# Nanobody substitutions against a TIGR02647 family protein

The target is a TIGR02647 family protein from Methylophaga sp.

Target sequence: MQQQKIDQIEVLLQFDPSNTLQGIKIHHSTARDGLVEAAQQLFNNGLITQPDGGYLTDLGHETAEHLHTAIQLMSPAN

Starting nanobody, numbered sequentially rather than by an antibody scheme: QVQLVESGGGLVQAGGSLRLSCTASGRTDDLWLSAWFRQAPGKEREFLATVDLDDGSTYYMDSVKGRFTISRDKGKNTVYLQMDSLKPEDTAVYYCTALDDDDTDYDYWGQGTQVTVSS

In silico complex, binder last:
């Protein structure tokens, strides 16, 4: 899996799909450059509302739900 | 500190319109995004739309796209939600939020305004 995809997944997982009430910002001053670029790619692909974060779109919410479900199913003994 | 106050809720017939307002006070210079959420009876709160307070760009969830319009008045620290073609399913408490551009990703919340759409 390419590092760019890993970074995009990391950004999406910062959003809680069970609680979409919190907006997220990827701060240029503290985030590594890979996450800054990943947020922009997610925005360009219509998964988040702003180039540096914001809220999940309809597509972003669906994508994040799939990612969280996959991670949950990989967890031991739930 | 930021305080948000919503207004404009009320009772309206299906097919009607309402305009909600959200006025921010306090240290508003660092606010990045404003958004509207709603909570219908027995349901979880749901994100509806957001506006970027710097450049005015917007996003709408599919459930309200084409019927609701979010906008801002730069001079009044006020965000609006124009709601047209209202349906009974839009009955909810509507909440205004603002997200700080600061390091904490903190959302400020208003107390909400009730919208009731009669059939």
């Amino acid at each position: 899996m390419q590092q760019q995809k890993i970074d995009q997944i990391e950004v999406l997982l910062q959003f809680d799909p069970s609680n979409t009430l919190q907006g997220i910002k990827i701060h240029h001053s503290t985030a590594r450059d890979g996450l800054v670029e990943a947020a922009q790619q997610l925005f360009n692909n219509g998964l988040i509302t702003q180039p540096d974060g914001g809220y999940l779109t309809d597509l972003g919410h669906e994508t994040a739900e799939h990612l969280h479900t996959a991670i949950q199913l990989m967890s031991p003994a739930n | 500190q930021v305080q948000l106050v919503e207004s404009g809720g009320g009772l309206v017939q299906a097919g009607g319109s309402l305009r909600l307002s959200c006025t921010a006070s306090g240290r508003t210079d660092d606010l990045w995004l404003s958004a509207w959420f709603r909570q219908a009876p027995g349901k979880e709160r749901e994100f509806l739309a957001t506006v970027d307070l710097d450049d005015g760009s917007t996003y709408y969830m599919d459930s309200v796209k084409g019927r609701f319009t979010i906008s801002r008045d730069k001079g009044k620290n006020t965000v609006y939600l124009q709601m047209d073609s209202l349906k009974p399913e839009d009955t909810a408490v509507y909440y205004c939020t603002a997200l700080d551009d600061d390091d904490t990703d903190y959302d400020y919340w208003g107390q909400g305004t009730q919208v009731t759409v009669s059939s």

All structures and outcomes below come from computational prediction, not from laboratory measurement.

## 1. Tyr59Asp

In the starting nanobody, which is the first template, CDR2 residue Tyr59 rests against the target's Thr49 and Thr57 and hydrogen-bonds to the backbone of its Asp58. What does Tyr59Asp do?

The substitution is predicted to diminish binding, so the template stays. Asp59 keeps only the contact with target Thr49. A short carboxylate probably cannot span both threonines as the ring does, and it adds negative charge near the target's Asp58.

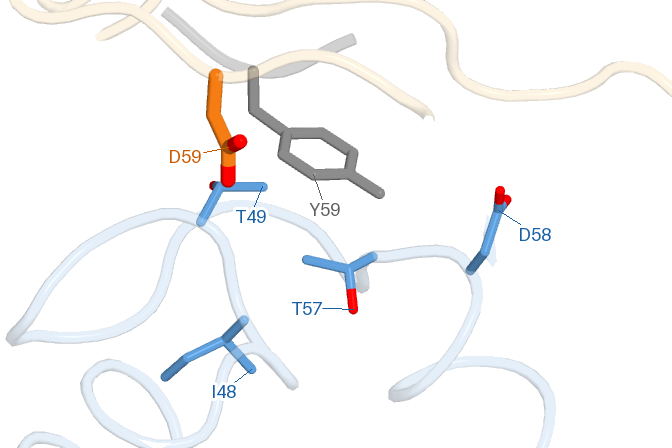
Tyr59Asp near target Thr49, Thr57 and Asp58, with the old side chain in gray, the new one in orange and target residues in blue. Throughout, dashed lines are the polar contacts of just the one model drawn; the text goes by what most predictions agree on, which may be fewer bonds.

## 2. Leu33Phe

Leu33, in CDR1, sits against the target's Gln50 and Tyr55. How does Leu33Phe, which puts an aromatic ring there, compare with the template?

It brings a large predicted loss and is discarded. The mutant cannot be placed reliably on the target, so its contacts are unknown. One plausible explanation is that the space fits a branched aliphatic side chain but not a broad, rigid ring.

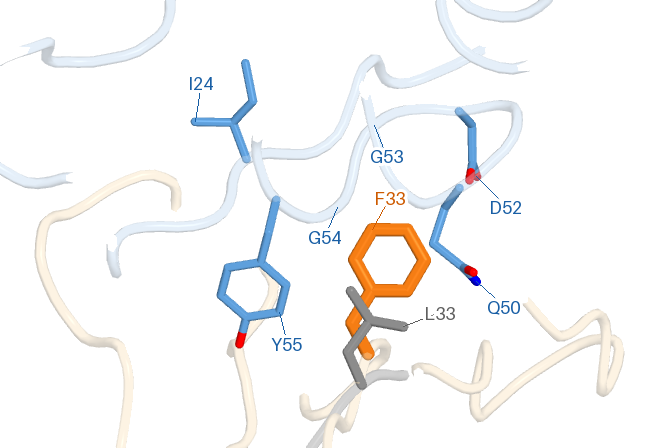
Leu33Phe with target Gln50, Gly54, Tyr55 and nearby residues.

## 3. Asp52Leu

The nanobody's Asp52, in CDR2, forms a hydrogen bond with the target's Gln50. What follows when Asp52Leu makes this position nonpolar?

Affinity is expected to fall, and the mutant is dropped. Leu52 only grazes target Gln50, and nanobody Asp62 no longer rests against target Asp58. New contacts, from nanobody Leu33 to target Gly54 and from nanobody Thr97 to target Tyr55, do not make up the difference. Position 52 probably needs a side chain that can hydrogen-bond to the glutamine's amide.

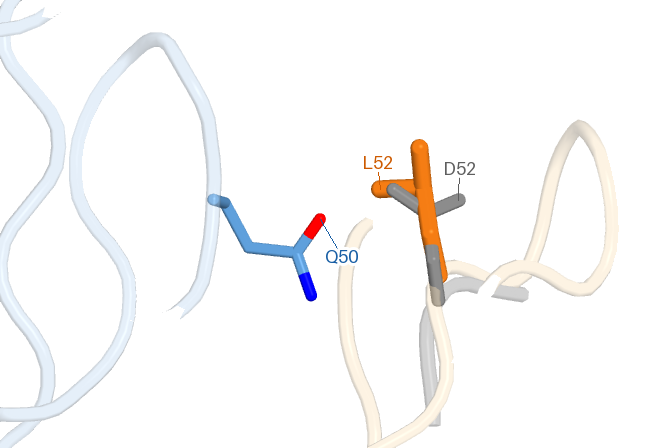
Asp52Leu beside target Gln50.

## 4. Thr97Trp

Thr97, at the start of CDR3, makes only marginal contact with the target's Tyr55. What is the effect of the much larger side chain in Thr97Trp?

It is predicted to destabilize the complex severely and is not kept. No reliable binding arrangement emerges. Target Tyr55 is already surrounded by nanobody Leu33, Ala35, Phe37, Phe47 and Thr50, so an indole may crowd an occupied pocket. A light contact does not necessarily mean spare room.

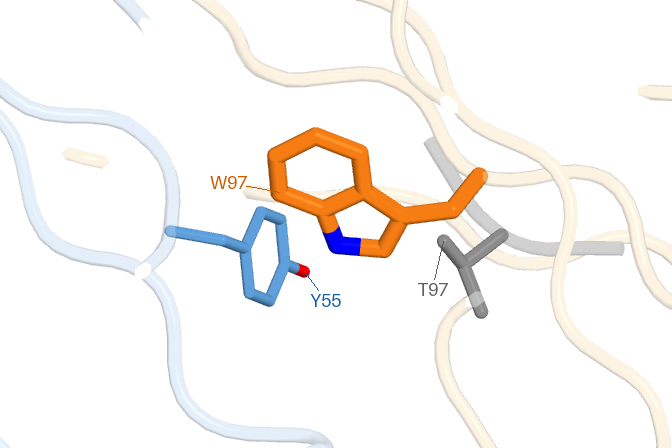
Thr97Trp beside target Tyr55.

## 5. Ser57Glu and Asp105Val

Ser57 in CDR2 brushes the target's Gln50, while Asp105 in CDR3 hydrogen-bonds to its His27. How do Ser57Glu and Asp105Val fare together?

The pair gives a predicted loss, leaving the template as it is. Glu57 finds no consistent partner, and Val105 only skims target Gln22, Gly23 and Lys25. Losing the bond to target His27 with nothing to replace it is a plausible cause, but this mutant cannot separate the two substitutions.

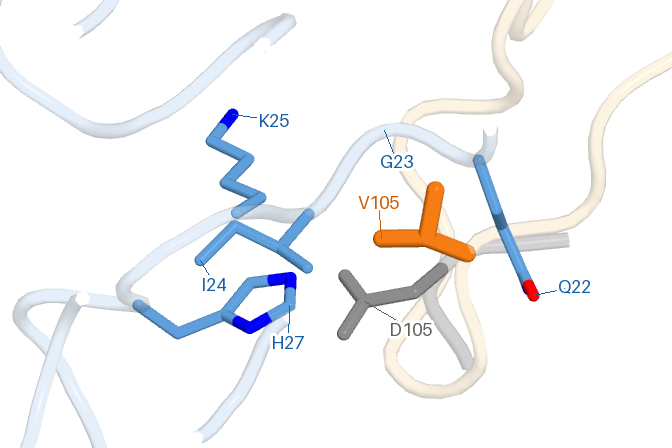
Asp105Val with the target's Gln22 to Lys25 stretch and His27.

## 6. Asp103Leu

CDR3 residue Asp103 lies at the edge of the interface, just reaching the target's His27. Does Asp103Leu change the prediction?

Expected affinity is about the same, and the substitution is not adopted. Leu103 does settle against target His27 and Thr30. This peripheral contact may be too exposed to solvent to contribute much.

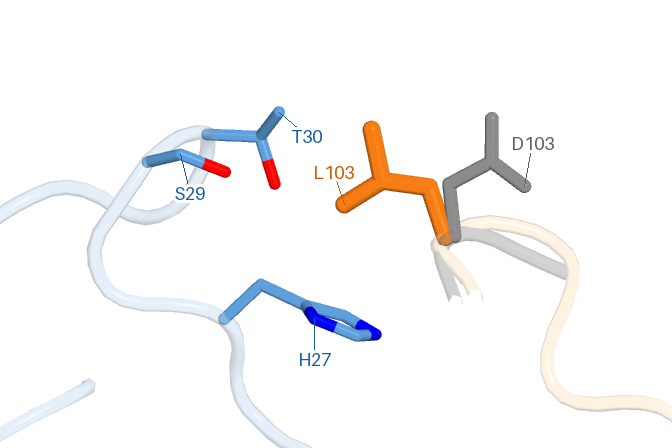
Asp103Leu near target His27, Ser29 and Thr30.

## 7. Ser57Asn and Asp103His

Nanobody Ser57 and Asp103 lightly touch the target's Gln50 and His27, respectively. What happens when Ser57Asn is combined with Asp103His?

Predicted binding is essentially unchanged, so the template remains. Asn57 grazes target Phe43, Thr49 and Gln50, and His103 stays only loosely in touch with target His27. Neither makes a firm interaction, which suggests that both positions are peripheral.

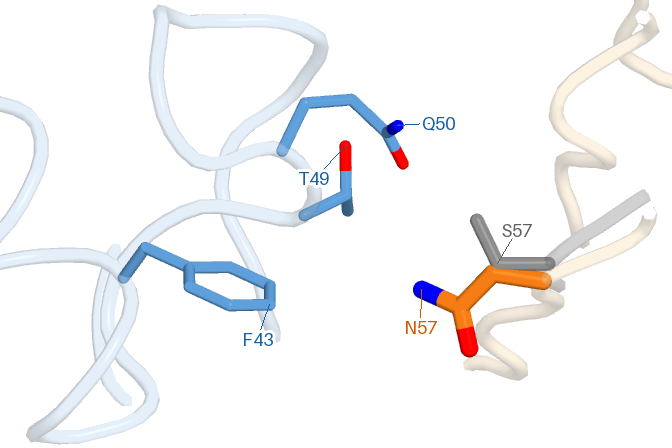
Ser57Asn near target Phe43, Thr49 and Gln50.

## 8. Tyr59His

The template's Tyr59 covers target Thr49 and Thr57 and bonds to the backbone of target Asp58. How does the smaller ring of Tyr59His perform?

It makes no appreciable difference to predicted stability and is not carried forward. His59 lacks the backbone hydrogen bond but still lies against both threonines. Set beside Tyr59Asp, this suggests that a ring covering the threonines matters more than the hydrogen bond.

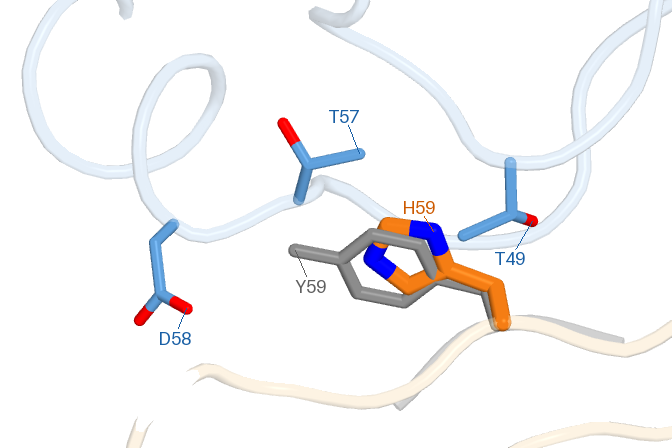
Tyr59His with target Thr49, Thr57 and Asp58.

## 9. Asp107Leu

Asp107, late in CDR3, hydrogen-bonds to the backbone of the target's Gly23. What does the hydrophobic replacement Asp107Leu bring?

There is neither a predicted gain nor a loss, and the template keeps Asp107. Leu107 gives up the hydrogen bond and makes only faint contact with target Leu21 and Tyr55. The bond may be worth little once the cost of pulling a carboxylate out of water is paid.

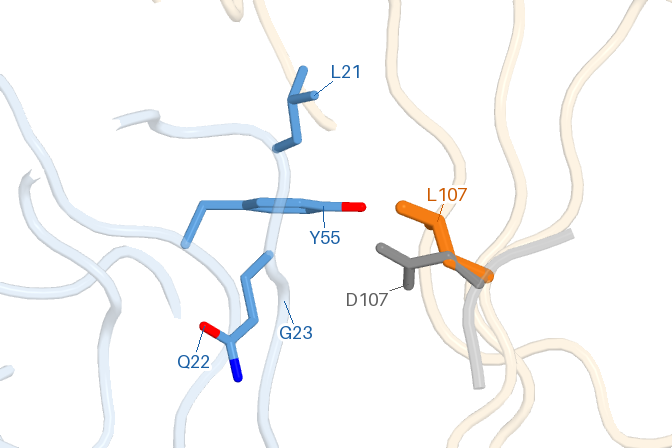
Asp107Leu among target Leu21, Gln22, Gly23 and Tyr55.

## 10. Asp107Gln

Nanobody Asp107 still has its hydrogen bond to the backbone of target Gly23. How does Asp107Gln, with a longer, neutral side chain, compare?

This substitution is predicted to boost binding, and the mutant becomes the template. Gln107 hydrogen-bonds to the target's Tyr55 and to the backbone of its Leu21 and Gly23, while resting against its Gln22 and Tyr55. Glutamine's reach and its ability to both donate and accept hydrogen bonds probably let it bridge these two target loops, as neither aspartate nor leucine does.

Elsewhere, nanobody Leu33 gains contact with target Gly54, and nanobody Asp105 sits more closely against target His27. Nanobody Tyr59 and Asp62 loosen their hold on target Asp58.

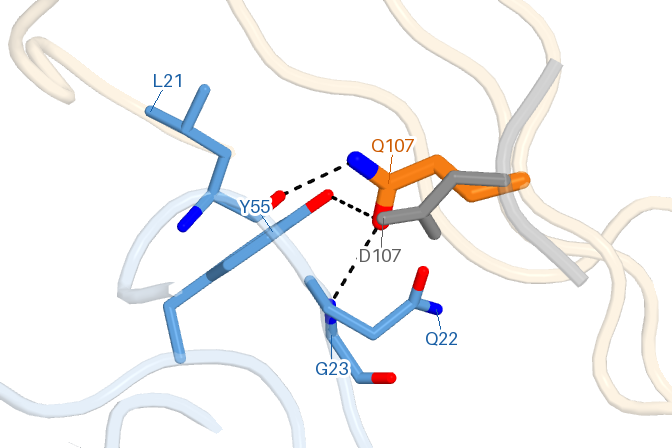
Asp107Gln among target Leu21, Gln22, Gly23 and Tyr55.

## 11. Asp105Pro

In the Gln107 template, Asp105 both hydrogen-bonds to and leans against the target's His27. What happens with Asp105Pro, which restricts the CDR3 backbone?

Affinity is expected to stay roughly level, and the template is retained. Pro105 merely brushes target Gln22 and Lys25, but the backbone of nanobody Asp102 now hydrogen-bonds to target His27. That replacement bond may offset the lost one. In CDR1, Trp32 gains contact with target Gly53, while Leu33 loses target Gly54.

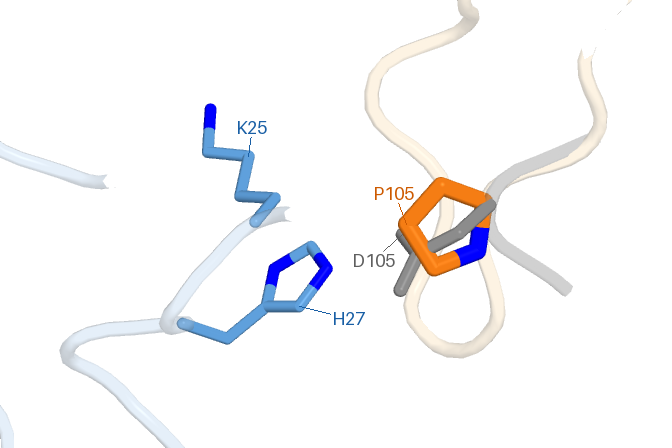
Asp105Pro near target Lys25 and His27.

## 12. Leu99Phe

CDR3 residue Leu99 lies against the target's Gly23. What does an aromatic side chain do here, in Leu99Phe?

The result is a predicted gain, and Phe99 joins Gln107 in the template. The ring extends across target Gly23, Ile24 and Lys25. Glycine leaves the backbone exposed, which probably suits a flat ring that can also reach the neighboring residues.

Nanobody Tyr59 and Asp62 recover their contacts with target Asp58. Nanobody Trp32 adds target Gly53, while Leu33 moves off target Gly54.

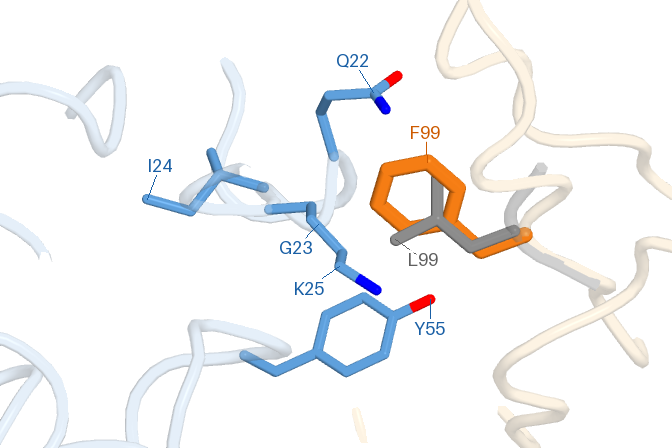
Leu99Phe with the target's Gln22 to Lys25 stretch and Tyr55.

## 13. Leu33Ile and Asp52Arg

Nanobody Leu33 contacts target Gln50 and Tyr55, and nanobody Asp52 hydrogen-bonds to that same Gln50. What is the combined effect of Leu33Ile and Asp52Arg?

Together they are predicted to stabilize the complex, and both enter the template. Ile33 keeps leucine's partners. Arg52 retains the hydrogen bond to target Gln50 and adds a salt bridge to the target's own Asp52. Nanobody Trp32 gains contact with target Ile24 and Gly54, while Phe99 gives up target Ile24.

A long, positive side chain plausibly suits a site with both an amide and a carboxylate, but this mutant alone cannot assign the gain to either substitution.

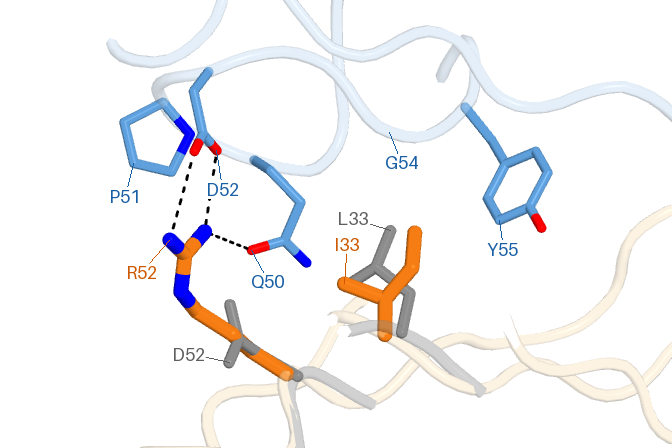
Leu33Ile and Asp52Arg with target Gln50, Pro51, Asp52, Gly54 and Tyr55.

## 14. Asp105Gly

The template's Asp105 continues to rest against and hydrogen-bond to target His27. What happens when Asp105Gly removes the side chain altogether?

The substitution is expected to reduce affinity and is set aside. Gly105 only grazes target Gln22. Nanobody Phe99 also loses contact with target Lys25, as does nanobody Thr50 with target Tyr55. Unlike the proline mutant, this one gains no replacement bond to target His27, and glycine may also make the loop more flexible.

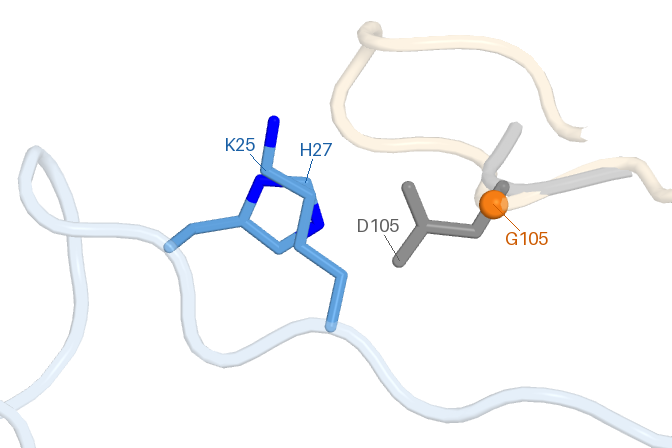
Asp105Gly near target Lys25 and His27.

## 15. Phe99Leu and Asp101Glu

In CDR3, Phe99 covers target Gly23 and Lys25, while Asp101 lies against that lysine and forms a salt bridge with it. How does the mutant with Phe99Leu and Asp101Glu fare?

Binding is predicted to diminish, so neither substitution is kept. Leu99 reaches only target Gly23, and Glu101 keeps the salt bridge without the close packing. Nanobody Asp105 loses target His27 and Trp32 loses target Gly54, although nanobody Thr104 picks up target Gln22 and Lys25. The loss fits the earlier advantage of phenylalanine at position 99, but the glutamate's share is unknown.

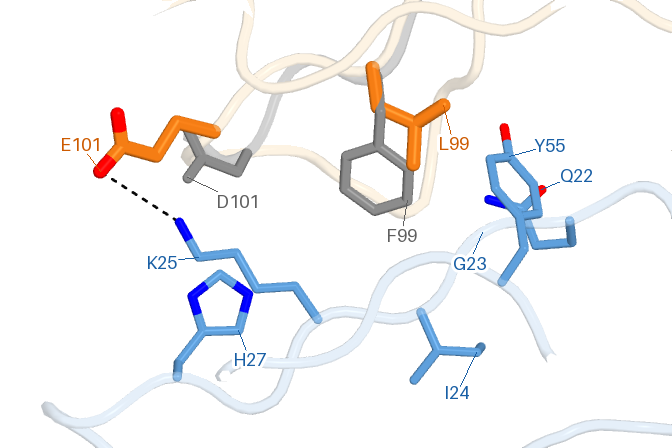
Phe99Leu and Asp101Glu with target Gly23, Lys25, His27 and nearby residues.

## 16. Trp32Leu

Trp32 in CDR1 touches the target's Ile24 and Lys25 on one loop and its Gln50, Asp52, Gly53 and Gly54 on another. What does Trp32Leu do?

It causes a large predicted loss, and the template keeps its tryptophan. Leu32 holds on to target Lys25 alone. Other nanobody residues lose contacts too: Ile33 with target Tyr55, Arg52 with target Gln50, and Phe99 with target Lys25. The broad indole probably spans the two loops and helps seat its neighbors, a role for which leucine is too small.

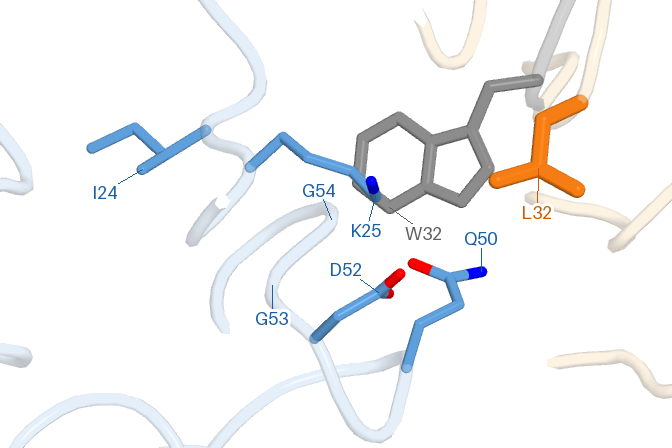
Trp32Leu with target Ile24, Lys25, Gln50 and Asp52 to Gly54.

## 17. Ile33Leu

Nanobody Ile33 sits against target Gln50 and Tyr55. With Arg52 left in place, does swapping it for its isomer in Ile33Leu matter?

It is predicted to destabilize the complex, so Ile33 stays. Leu33 keeps both partners and adds target Gly54, but neighboring Trp32 loses target Ile24, Asp52 and Gly53. Nanobody Arg52 also comes close to the like-charged target Lys25. Nanobody Thr97 gains a hydrogen bond to target Tyr55 and Phe99 regains target Ile24, without rescuing the mutant.

Isoleucine therefore contributes in its own right when Arg52 is present, perhaps because its shape lets Trp32 seat more fully.

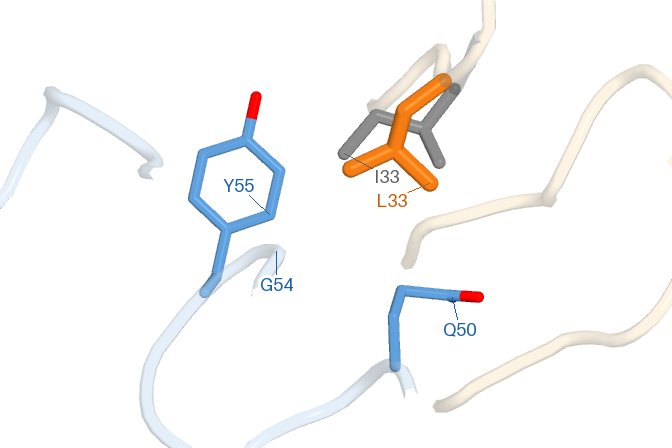
Ile33Leu with target Gln50, Gly54 and Tyr55.

## The resulting design

The best design carries Leu33Ile, Asp52Arg, Leu99Phe and Asp107Gln. Its interface is modeled with confidence, and it shows a large predicted gain over the starting nanobody.

Final sequence: QVQLVESGGGLVQAGGSLRLSCTASGRTDDLWISAWFRQAPGKEREFLATVRLDDGSTYYMDSVKGRFTISRDKGKNTVYLQMDSLKPEDTAVYYCTAFDDDDTDYQYWGQGTQVTVSS

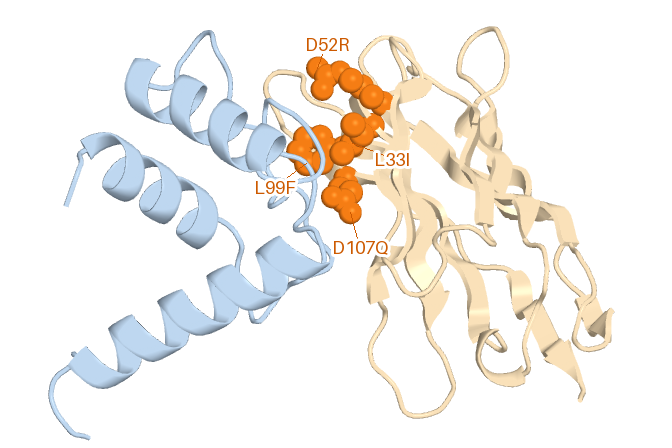
The whole final complex, with the target in pale blue, the nanobody in pale orange and side chains that differ from the start as orange spheres.

## What this target wants from a binder

The predictions favor a nanobody that grips two target loop regions at once, Leu21 to His27 and Thr49 to Thr57. Tryptophan at nanobody position 32 and glutamine at 107 each bridge them, and phenylalanine at 99 covers target Gly23 and Lys25. Isoleucine at 33 lies against target Tyr55, alongside nanobody Ala35, Phe37, Phe47 and Thr50. Framework Phe37, Arg45 and Trp109 surround target Leu21, though these three are never varied.

Around this core, the predictions favor a hydrogen-bonding side chain at nanobody position 52. Arginine also pairs with target Asp52, but is tested only in mutants that leave its separate benefit uncertain. Position 59 does best with a ring, either tyrosine or histidine. Nanobody Asp101 pairs with target Lys25, and CDR3 appears to need a hydrogen bond to target His27, which Asp105 supplies. Changes at nanobody positions 57 and 103 bring no predicted gain.

The predictions argue most strongly against bulky aromatics at nanobody positions 33 and 97 and against shrinking Trp32. They also disfavor leucine at 52, aspartate at 59 and glycine at 105.